# Substitutions in a minibinder against a CN hydrolase domain-containing protein

The target is a CN hydrolase domain-containing protein from unclassified Candidatus Altiarchaeales, possibly just one domain of it.

Target sequence: MKVGVIESTPIRLDYMNGDFEKAEDLLRKENINIIYRTVATIEPYHGTIFVDKPQGDSAKKVIGKNKIKIYRQKPFF

Starting minibinder: SILEEIKKQEGKWEPIPGEDEDNDYDAMSSRDGDIIYIDIYLYKKQRLILVPPDPNEPVDESLLDEDEKKIVRRVVKKAKALQ

Co-folded model of the target and the binder:
Amino acid sequence: MKVGVIESTPIRLDYMNGDFEKAEDLLRKENINIIYRTVATIEPYHGTIFVDKPQGDSAKKVIGKNKIKIYRQKPFF
Amino acid sequence: SILEEIKKQEGKWEPIPGEDEDNDYDAMSSRDGDIIYIDIYLYKKQRLILVPPDPNEPVDESLLDEDEKKIVRRVVKKAKALQ
Repeated sequence: MKVGVIESTPIRLDYMNGDFEKAEDLLRKENINIIYRTVATIEPYHGTIFVDKPQGDSAKKVIGKNKIKIYRQKPFF
Repeated sequence: SILEEIKKQEGKWEPIPGEDEDNDYDAMSSRDGDIIYIDIYLYKKQRLILVPPDPNEPVDESLLDEDEKKIVRRVVKKAKALQ
């Protein structure tokens, strides 16, 4: 079975306060393609939305305009 | 495809221990019965690597360069050790 390789931009969000779902809705309204998502089962309970690499900057701008906090890509940074 | 298989995971993802802040990547796993799905994000290359670690079949790494292969093999070994 082949390894999957996808060029993408990760956007890390709080999963428990509604920001993740709100961000998904905002991205869909802007026609930004969500390739993949992960949701952590341990604290701090963040989720990550992966978008197409060319749409990465636009996705971050849309989310930021709506005052949704984007976390650093590493758990501790 | 591996992407379609992994998308069927509605389960939760966990960080893989020992992949700390000194590494140039993030690694997470999700378990579905005996199957462990692994994703690895390479920050500098901006690439998401999706690994379906199947203990009964070899993983095809043909799309990866040597540095990526080393990372994948290390992460897979650690993820299996969590069983």

All structures and binding outcomes here are a model's predictions, not measurements.

## 1. K45L and L50V

The candidate with binder substitutions K45L and L50V scores far below the starting design, which remains the running best. Loop residue K45 only grazes target K53, while L50, in the binder's third strand, pairs its backbone with target G4 and rests against target G4 and Y36. The candidate cannot be placed reliably on the target, so its new contacts are unknown.

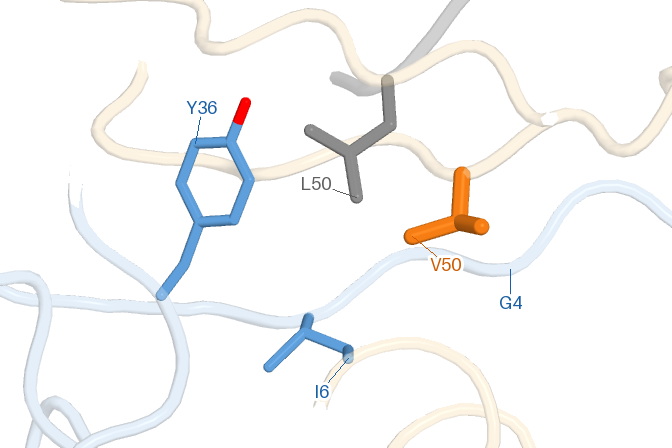
Binder L50V beside target G4, I6 and Y36, with the old side chain gray, the new one orange and target residues blue. Here and below, any dashes link polar atoms that lie close in one sampled model; the text follows the consensus of the predictions, so the two can differ.

## 2. M28F and Y43S

Together, M28F and Y43S are strongly disfavored by the calculation, and no dependable complex emerges. In the running best, first-strand M28 lies at the fringe of target T38 and A40. Loop residue Y43 leans on target Q73 and K74 and hydrogen-bonds to the backbone of the former. Serine probably cannot reach as far, though the rigid ring added at position 28 could also contribute.

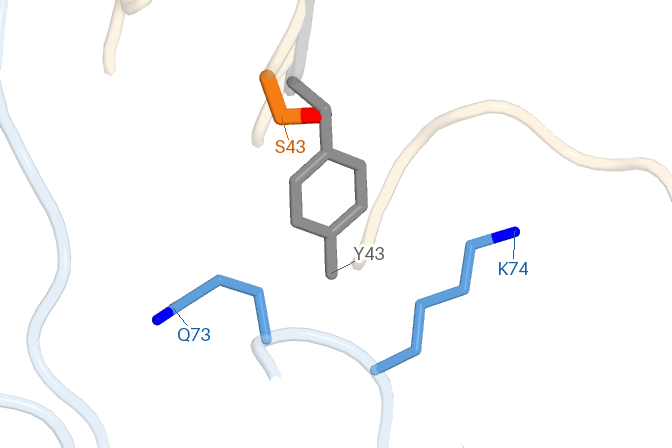
Y43S, overlaid on the earlier design's pose, with target Q73 and K74.

## 3. I6L and L50H

Combining I6L with L50H is predicted to be harmful. Binder I6, in the first helix, contacts target Y36, as does L50. The pair reshapes one hydrophobic side chain and replaces the other with a polar ring, which may spoil the fit around that tyrosine. The modelled arrangement is too uncertain to confirm this.

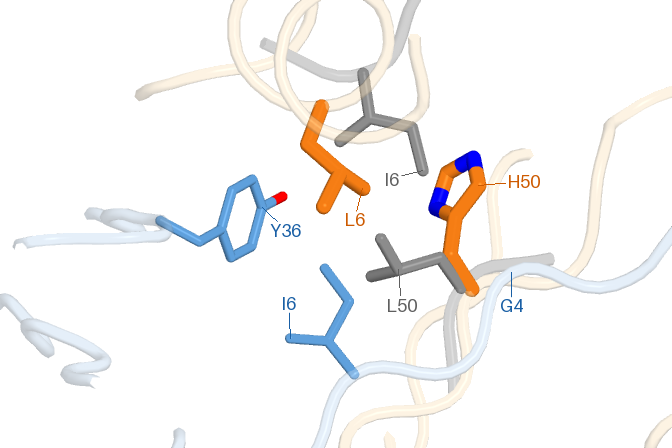
L50H and I6L with target G4, I6 and Y36.

## 4. Y43W and L63Y

With Y43W and L63Y, the candidate scores below the running best. Tryptophan keeps position 43 aromatic but lacks tyrosine's hydroxyl, the likely donor to the backbone of target Q73. Binder L63, in a loop against target V5, becomes larger and more polar. Without a trustworthy pose, neither explanation can be checked.

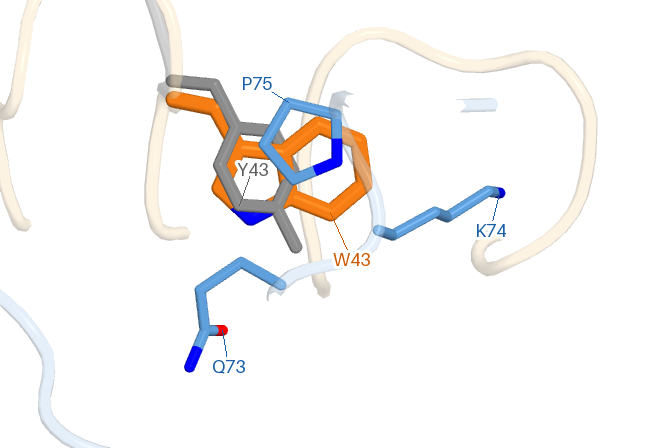
Y43W near target Q73, K74 and P75.

## 5. V59P and L63F

The calculation disfavors V59P with L63F and leaves the binding geometry unresolved. Binder V59 sits in a loop, just brushing target M1 and V3. Proline would restrict that loop and remove a backbone NH, while phenylalanine at 63 may fit target V5 less neatly than leucine does.

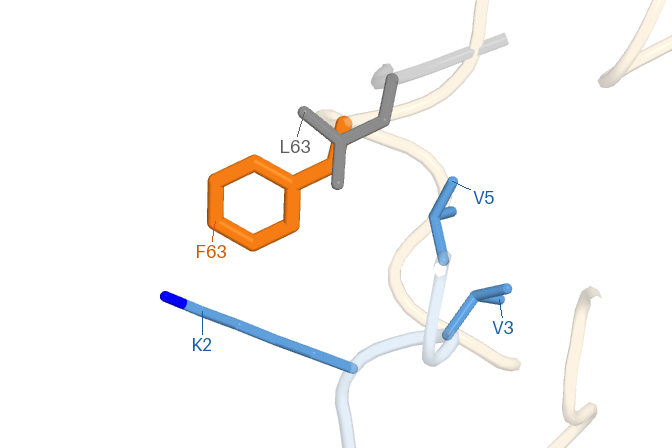
L63F alongside target K2, V3 and V5.

## 6. E14A, Y41A and V59F

E14A, Y41A and V59F are jointly predicted to be very harmful. Binder loop residue E14 hydrogen-bonds to target T41. Binder Y41, in the second strand, hydrogen-bonds to the backbone of target S8 and lies against target P10 and F50. Alanine can reproduce neither side chain's role, which is a plausible cause. However, there is no reliable structure, and the added bulk at 59 may matter too.

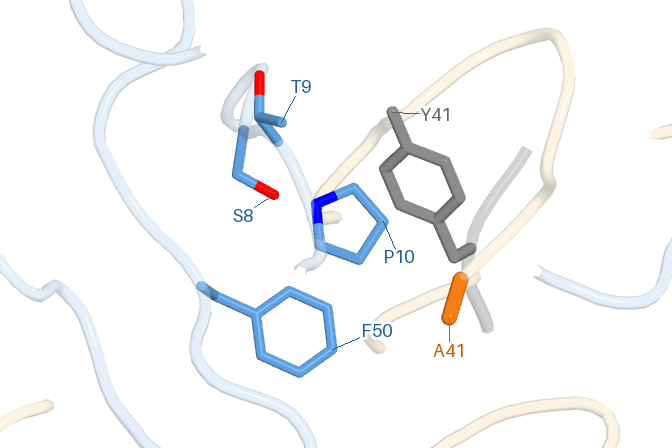
Y41A among target S8, T9, P10 and F50.

## 7. K12R and E21A

The loop substitutions K12R and E21A are predicted to be harmless, scoring about level with the running best. Binder K12 rests on target T41, whereas arginine only skims target V39 and T41. Position 21 goes from no consistent contact to a glancing one with target K74, and binder R47 settles against target V5. These small shifts bring no clear gain, and neither substitution is kept.

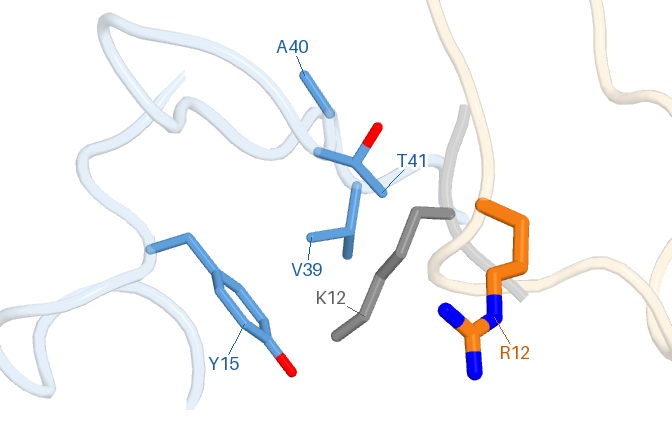
K12R with target Y15, V39, A40 and T41.

## 8. L50V

On its own, L50V scores far below the running best, so it could account for the first candidate's result without K45L. Target G4 has no side chain, and leucine may be long enough to cover it and reach target Y36. Valine suits strands but is shorter and branches nearer the backbone. This remains an inference, since the candidate finds no convincing placement.

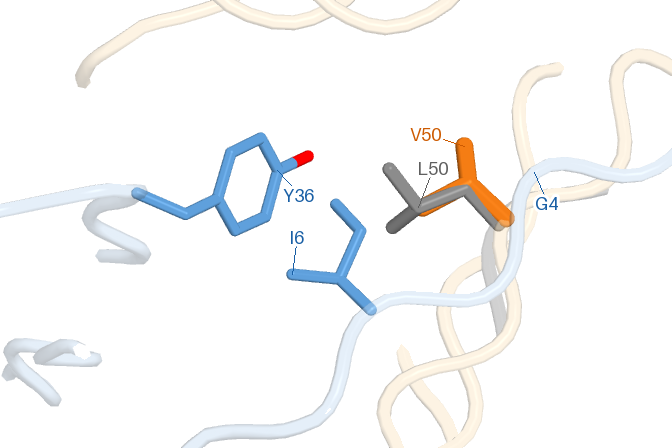
L50V opposite target G4, I6 and Y36.

## 9. M28V

M28V alone is disfavored by the calculation. It puts a short, branched side chain in the first strand, where methionine has only marginal contact with target T38 and A40. Such light contacts do not explain the loss, and the new complex is too uncertain to interpret.

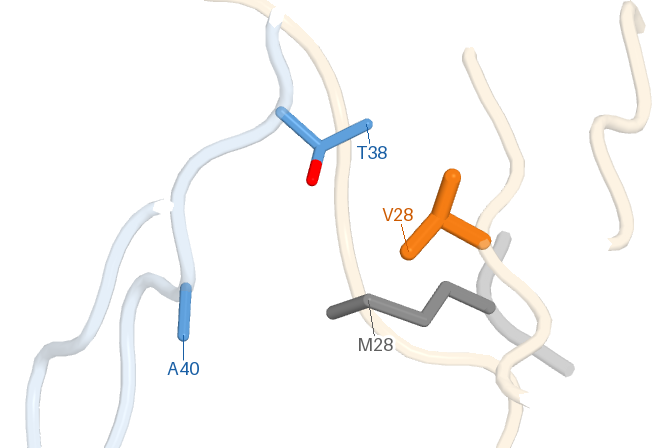
M28V near target T38 and A40.

## 10. K12L

K12L is predicted to be harmful, with no credible binding pose. Lysine lies against target T41, and arginine is tolerated here alongside E21A. This loop position may therefore prefer a long, flexible side chain with a charged tip to a purely hydrophobic one.

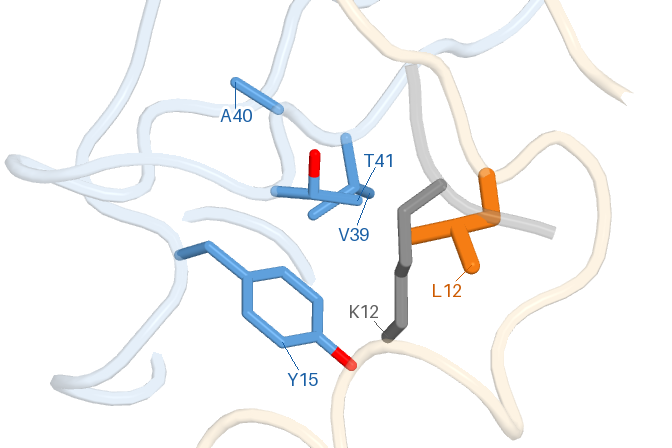
K12L with target Y15, V39, A40 and T41.

## 11. E14L, L48F and L64F

The candidate carrying E14L, L48F and L64F scores far below the running best. Third-strand L48 pairs its backbone with target I6 and nestles among target I6, Y36 and F50, while loop residue L64 meets target V3. Phenylalanines may crowd these sites, and leucine at 14 cannot make a side-chain hydrogen bond to target T41. The new contacts cannot be established.

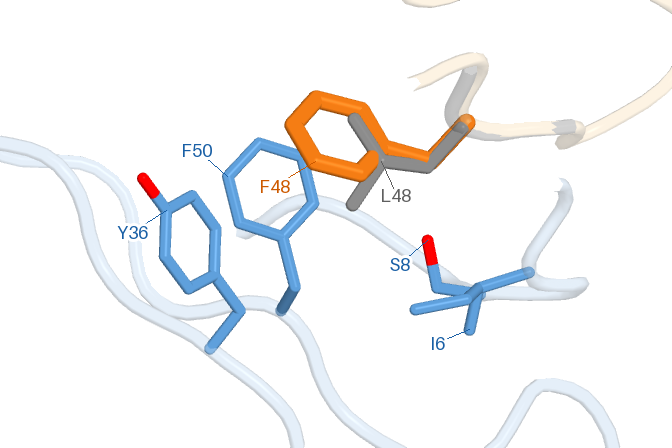
L48F among target I6, S8, Y36 and F50.

## 12. L3I, D39Q and I49S

The calculation strongly disfavors L3I, D39Q and I49S together. First-helix L3 contacts target I6 and I35, and second-strand D39 hydrogen-bonds to target Y36. Binder I49 hardly meets target V3 and G4, but serine there could destabilize the third strand. With no settled pose, the cause stays open.

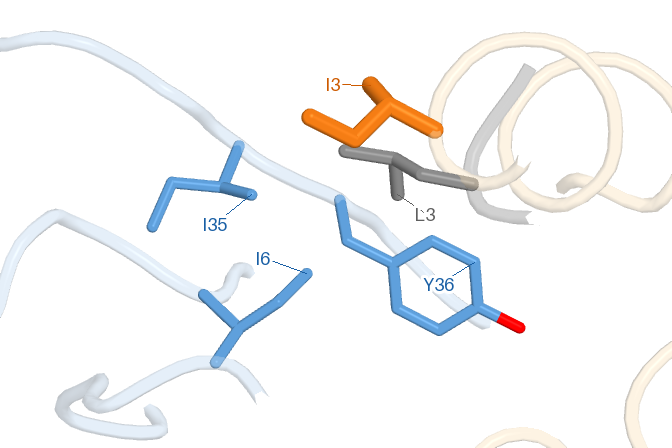
L3I, superimposed on the earlier design's pose, with target I6, I35 and Y36.

## 13. E14S, P15I and L63F

E14S, P15I and L63F are predicted to be very harmful as a set, so the starting design is still the running best. The original loop residues contact target T41, I42 and V5, respectively. Shortening glutamate and removing proline's rigidity may disturb their shared loop, although the candidate's placement is unreliable. L63F again appears in a disfavored combination without being tested alone.

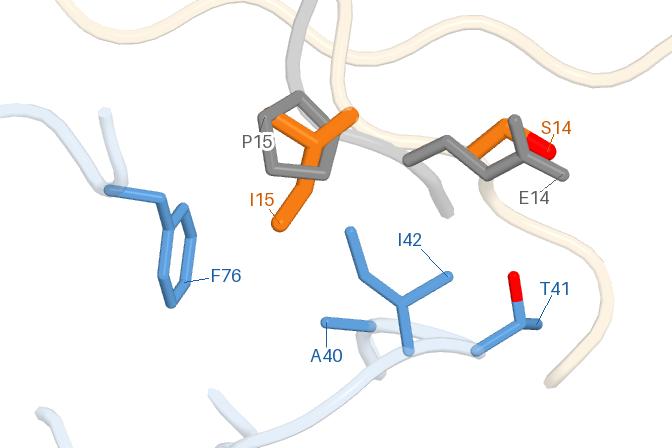
P15I and E14S beside target A40, T41, I42 and F76.

## 14. M28V, D39M and R47K

The combination of M28V, D39M and R47K scores above the starting design and becomes the running best. Binder V28 now meets target F76 and F77. M39 gives up aspartate's hydrogen bond to target Y36 but lies against both that ring and target F77. Third-strand K47 rests on target V5, which arginine only brushed.

Binder I6 gains a backbone hydrogen bond to target Y36, binder K7 leans on the same tyrosine, and binder E10 forms a salt bridge with target R37. Meanwhile, binder W13 loses contact with target T38 and V39, and binder L48 loses its packing against target I6.

Because M28V is disfavored alone, its effect evidently depends on its companions. Hydrophobic residues at both 28 and 39 may offer the target's terminal phenylalanines a better surface than one containing a charged aspartate.

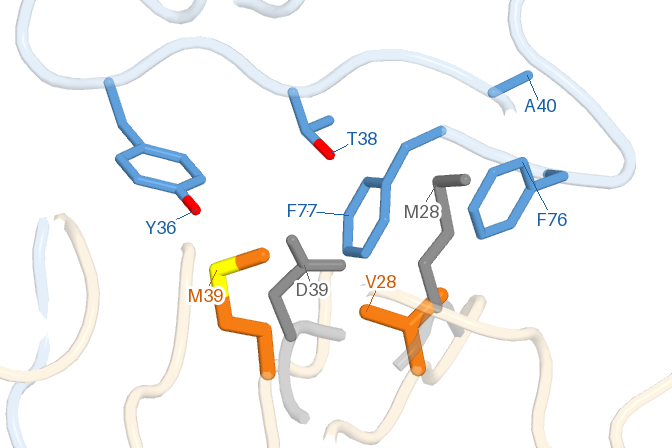
D39M and M28V with target Y36, T38, A40, F76 and F77.

## 15. L50N

L50N scores far below the new running best and is dropped. Leucine still pairs with and covers target G4, whereas the asparagine candidate has no well-defined position on the target. Asparagine is similar in size but polar. Together with the valine and histidine results, this suggests that the site needs both leucine's shape and its hydrophobicity.

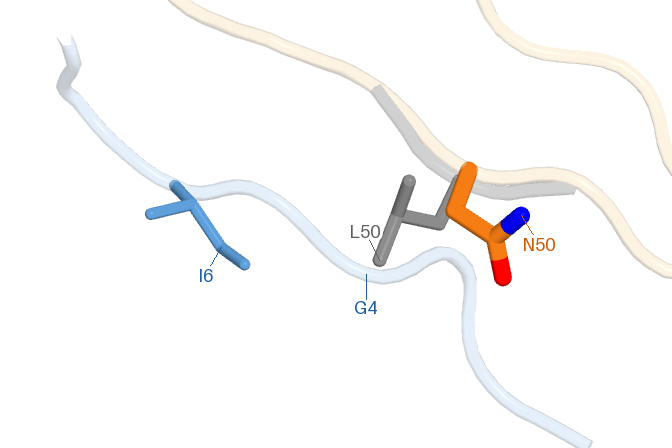
L50N, laid over the earlier design's pose, with target G4 and I6.

## 16. P17E and P52R

P17E with P52R is favored by the calculation, and both carry forward. Loop position 17, previously without a consistent contact, now grazes target F76. In the third strand, P52 sat against target M1, K2 and V3. Arginine forms a backbone hydrogen bond with target K2 and lies along it, despite their like charges. Proline has no backbone NH, so replacing it plausibly extends the strand pairing, though P52R is not tested alone.

Binder I2 also gains contact with target K2, and binder V51 and V59 with target M1. Contacts of binder N23, M39 and D60 with target K74, F77 and K2, respectively, are lost.

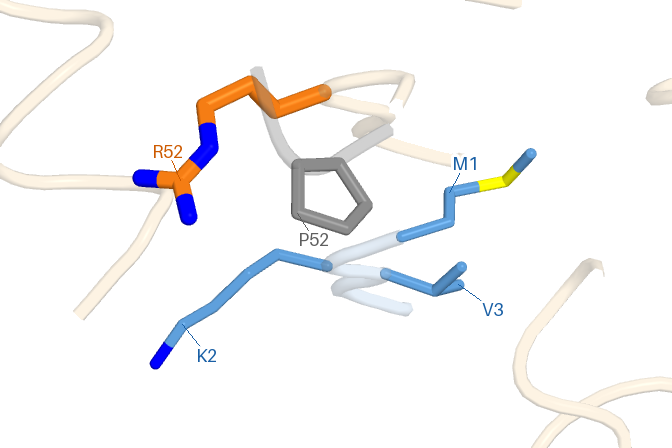
P52R next to target M1, K2 and V3.

## 17. V59D

V59D is predicted to be helpful and joins the running best. Valine simply rested against target M1. Aspartate keeps that contact and adds a hydrogen bond to its backbone. With only one substitution, the gain can be assigned to this position, probably because a hydrogen-bond acceptor suits the exposed backbone at the start of the target chain.

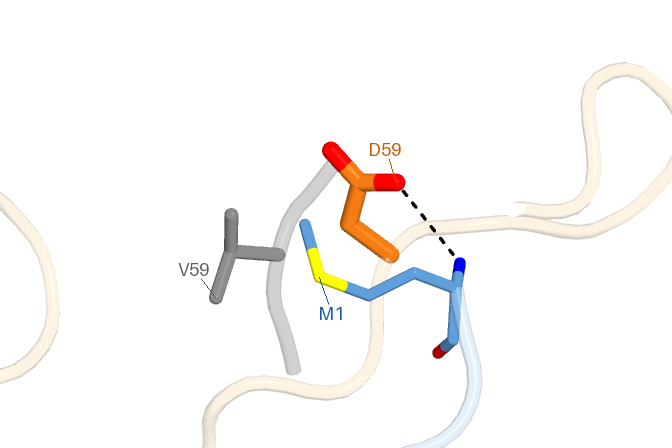
V59D beside target M1.

## 18. W13L and M39V

The candidate with W13L and M39V scores above the running best and replaces it. Loop residue W13 had been hydrogen-bonding to target Y36 and leaning on target T38, and leucine makes only faint contact there. M39 had been touching target Y36, T38 and F77, of which valine keeps just Y36.

Elsewhere, the salt bridge from binder E10 to target R37 is regained, as is the packing of binder L48 on target Y36. Binder L3 leaves target I35. Target K2 loses a salt bridge with binder E5, but also its close approach to the like charge of binder R52. Smaller side chains may let their neighbors settle better, and valine suits a strand, but the two contributions cannot be separated.

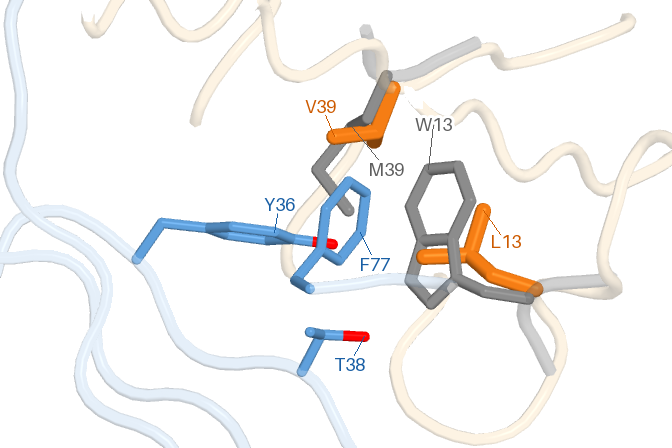
M39V and W13L with target Y36, T38 and F77.

## 19. E14R and A27V

E14R with A27V is strongly disfavored by the calculation, and neither is kept. Position 14 only skims target T41 before and after, while first-strand position 27 loses a faint contact with target F76. Binder L3 shifts from target Y36 to target I6 and I35, binder K7 also leaves target Y36, and binder Y43 leaves target F77. The local contacts explain little, so the cost may lie in this indirect loss of packing against aromatic rings.

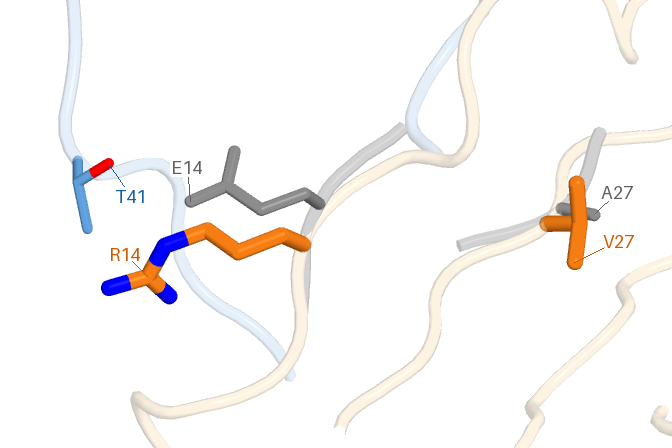
E14R and A27V with target T41.

## What the predictions favor

The overall best is candidate 18, which scores far above the starting design and has a confidently predicted interface. Relative to the start, it carries W13L, P17E, M28V, D39V, R47K, P52R and V59D.

Final sequence: SILEEIKKQEGKLEPIEGEDEDNDYDAVSSRDGDIIYIVIYLYKKQKLILVRPDPNEPDDESLLDEDEKKIVRRVVKKAKALQ

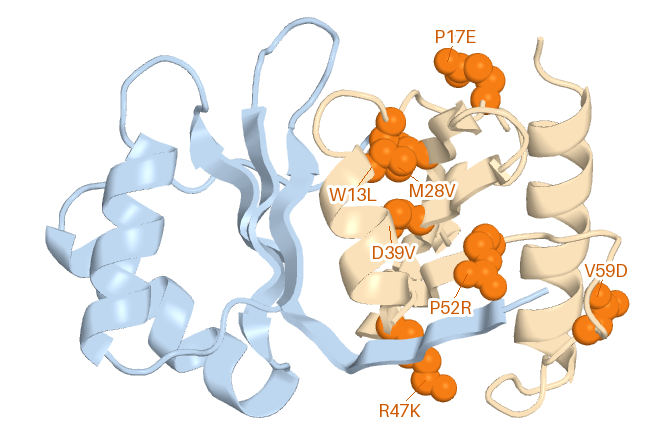
The whole final complex, with the target pale blue, the binder pale orange and side chains that differ from the start as orange spheres.

The predictions favor a binder strand that pairs with the target's first strand, with binder Q46, L48, L50 and R52 bonding to the backbones of target S8, I6, G4 and K2. Leucine at 50 is the clearest side-chain preference. Position 52 appears to benefit from a backbone NH, and aspartate at 59 is favored beside target M1.

They also favor hydrophobic cover for the target's aromatic rings. Binder L3, I6, V39 and L48, joined by K7, surround target Y36, while binder V28 meets target F76 and F77 and is favored only in designs with a hydrophobic residue at 39. Binder tyrosines 41 and 43 combine ring packing with hydrogen bonds to the target backbone, and acidic E10 complements target R37.

The calculation argues against valine or polar residues at binder position 50. Less directly, since these substitutions come in groups, it argues against small residues at 41 or 43, aromatic replacements for leucines 48, 63 and 64, and E14R combined with A27V.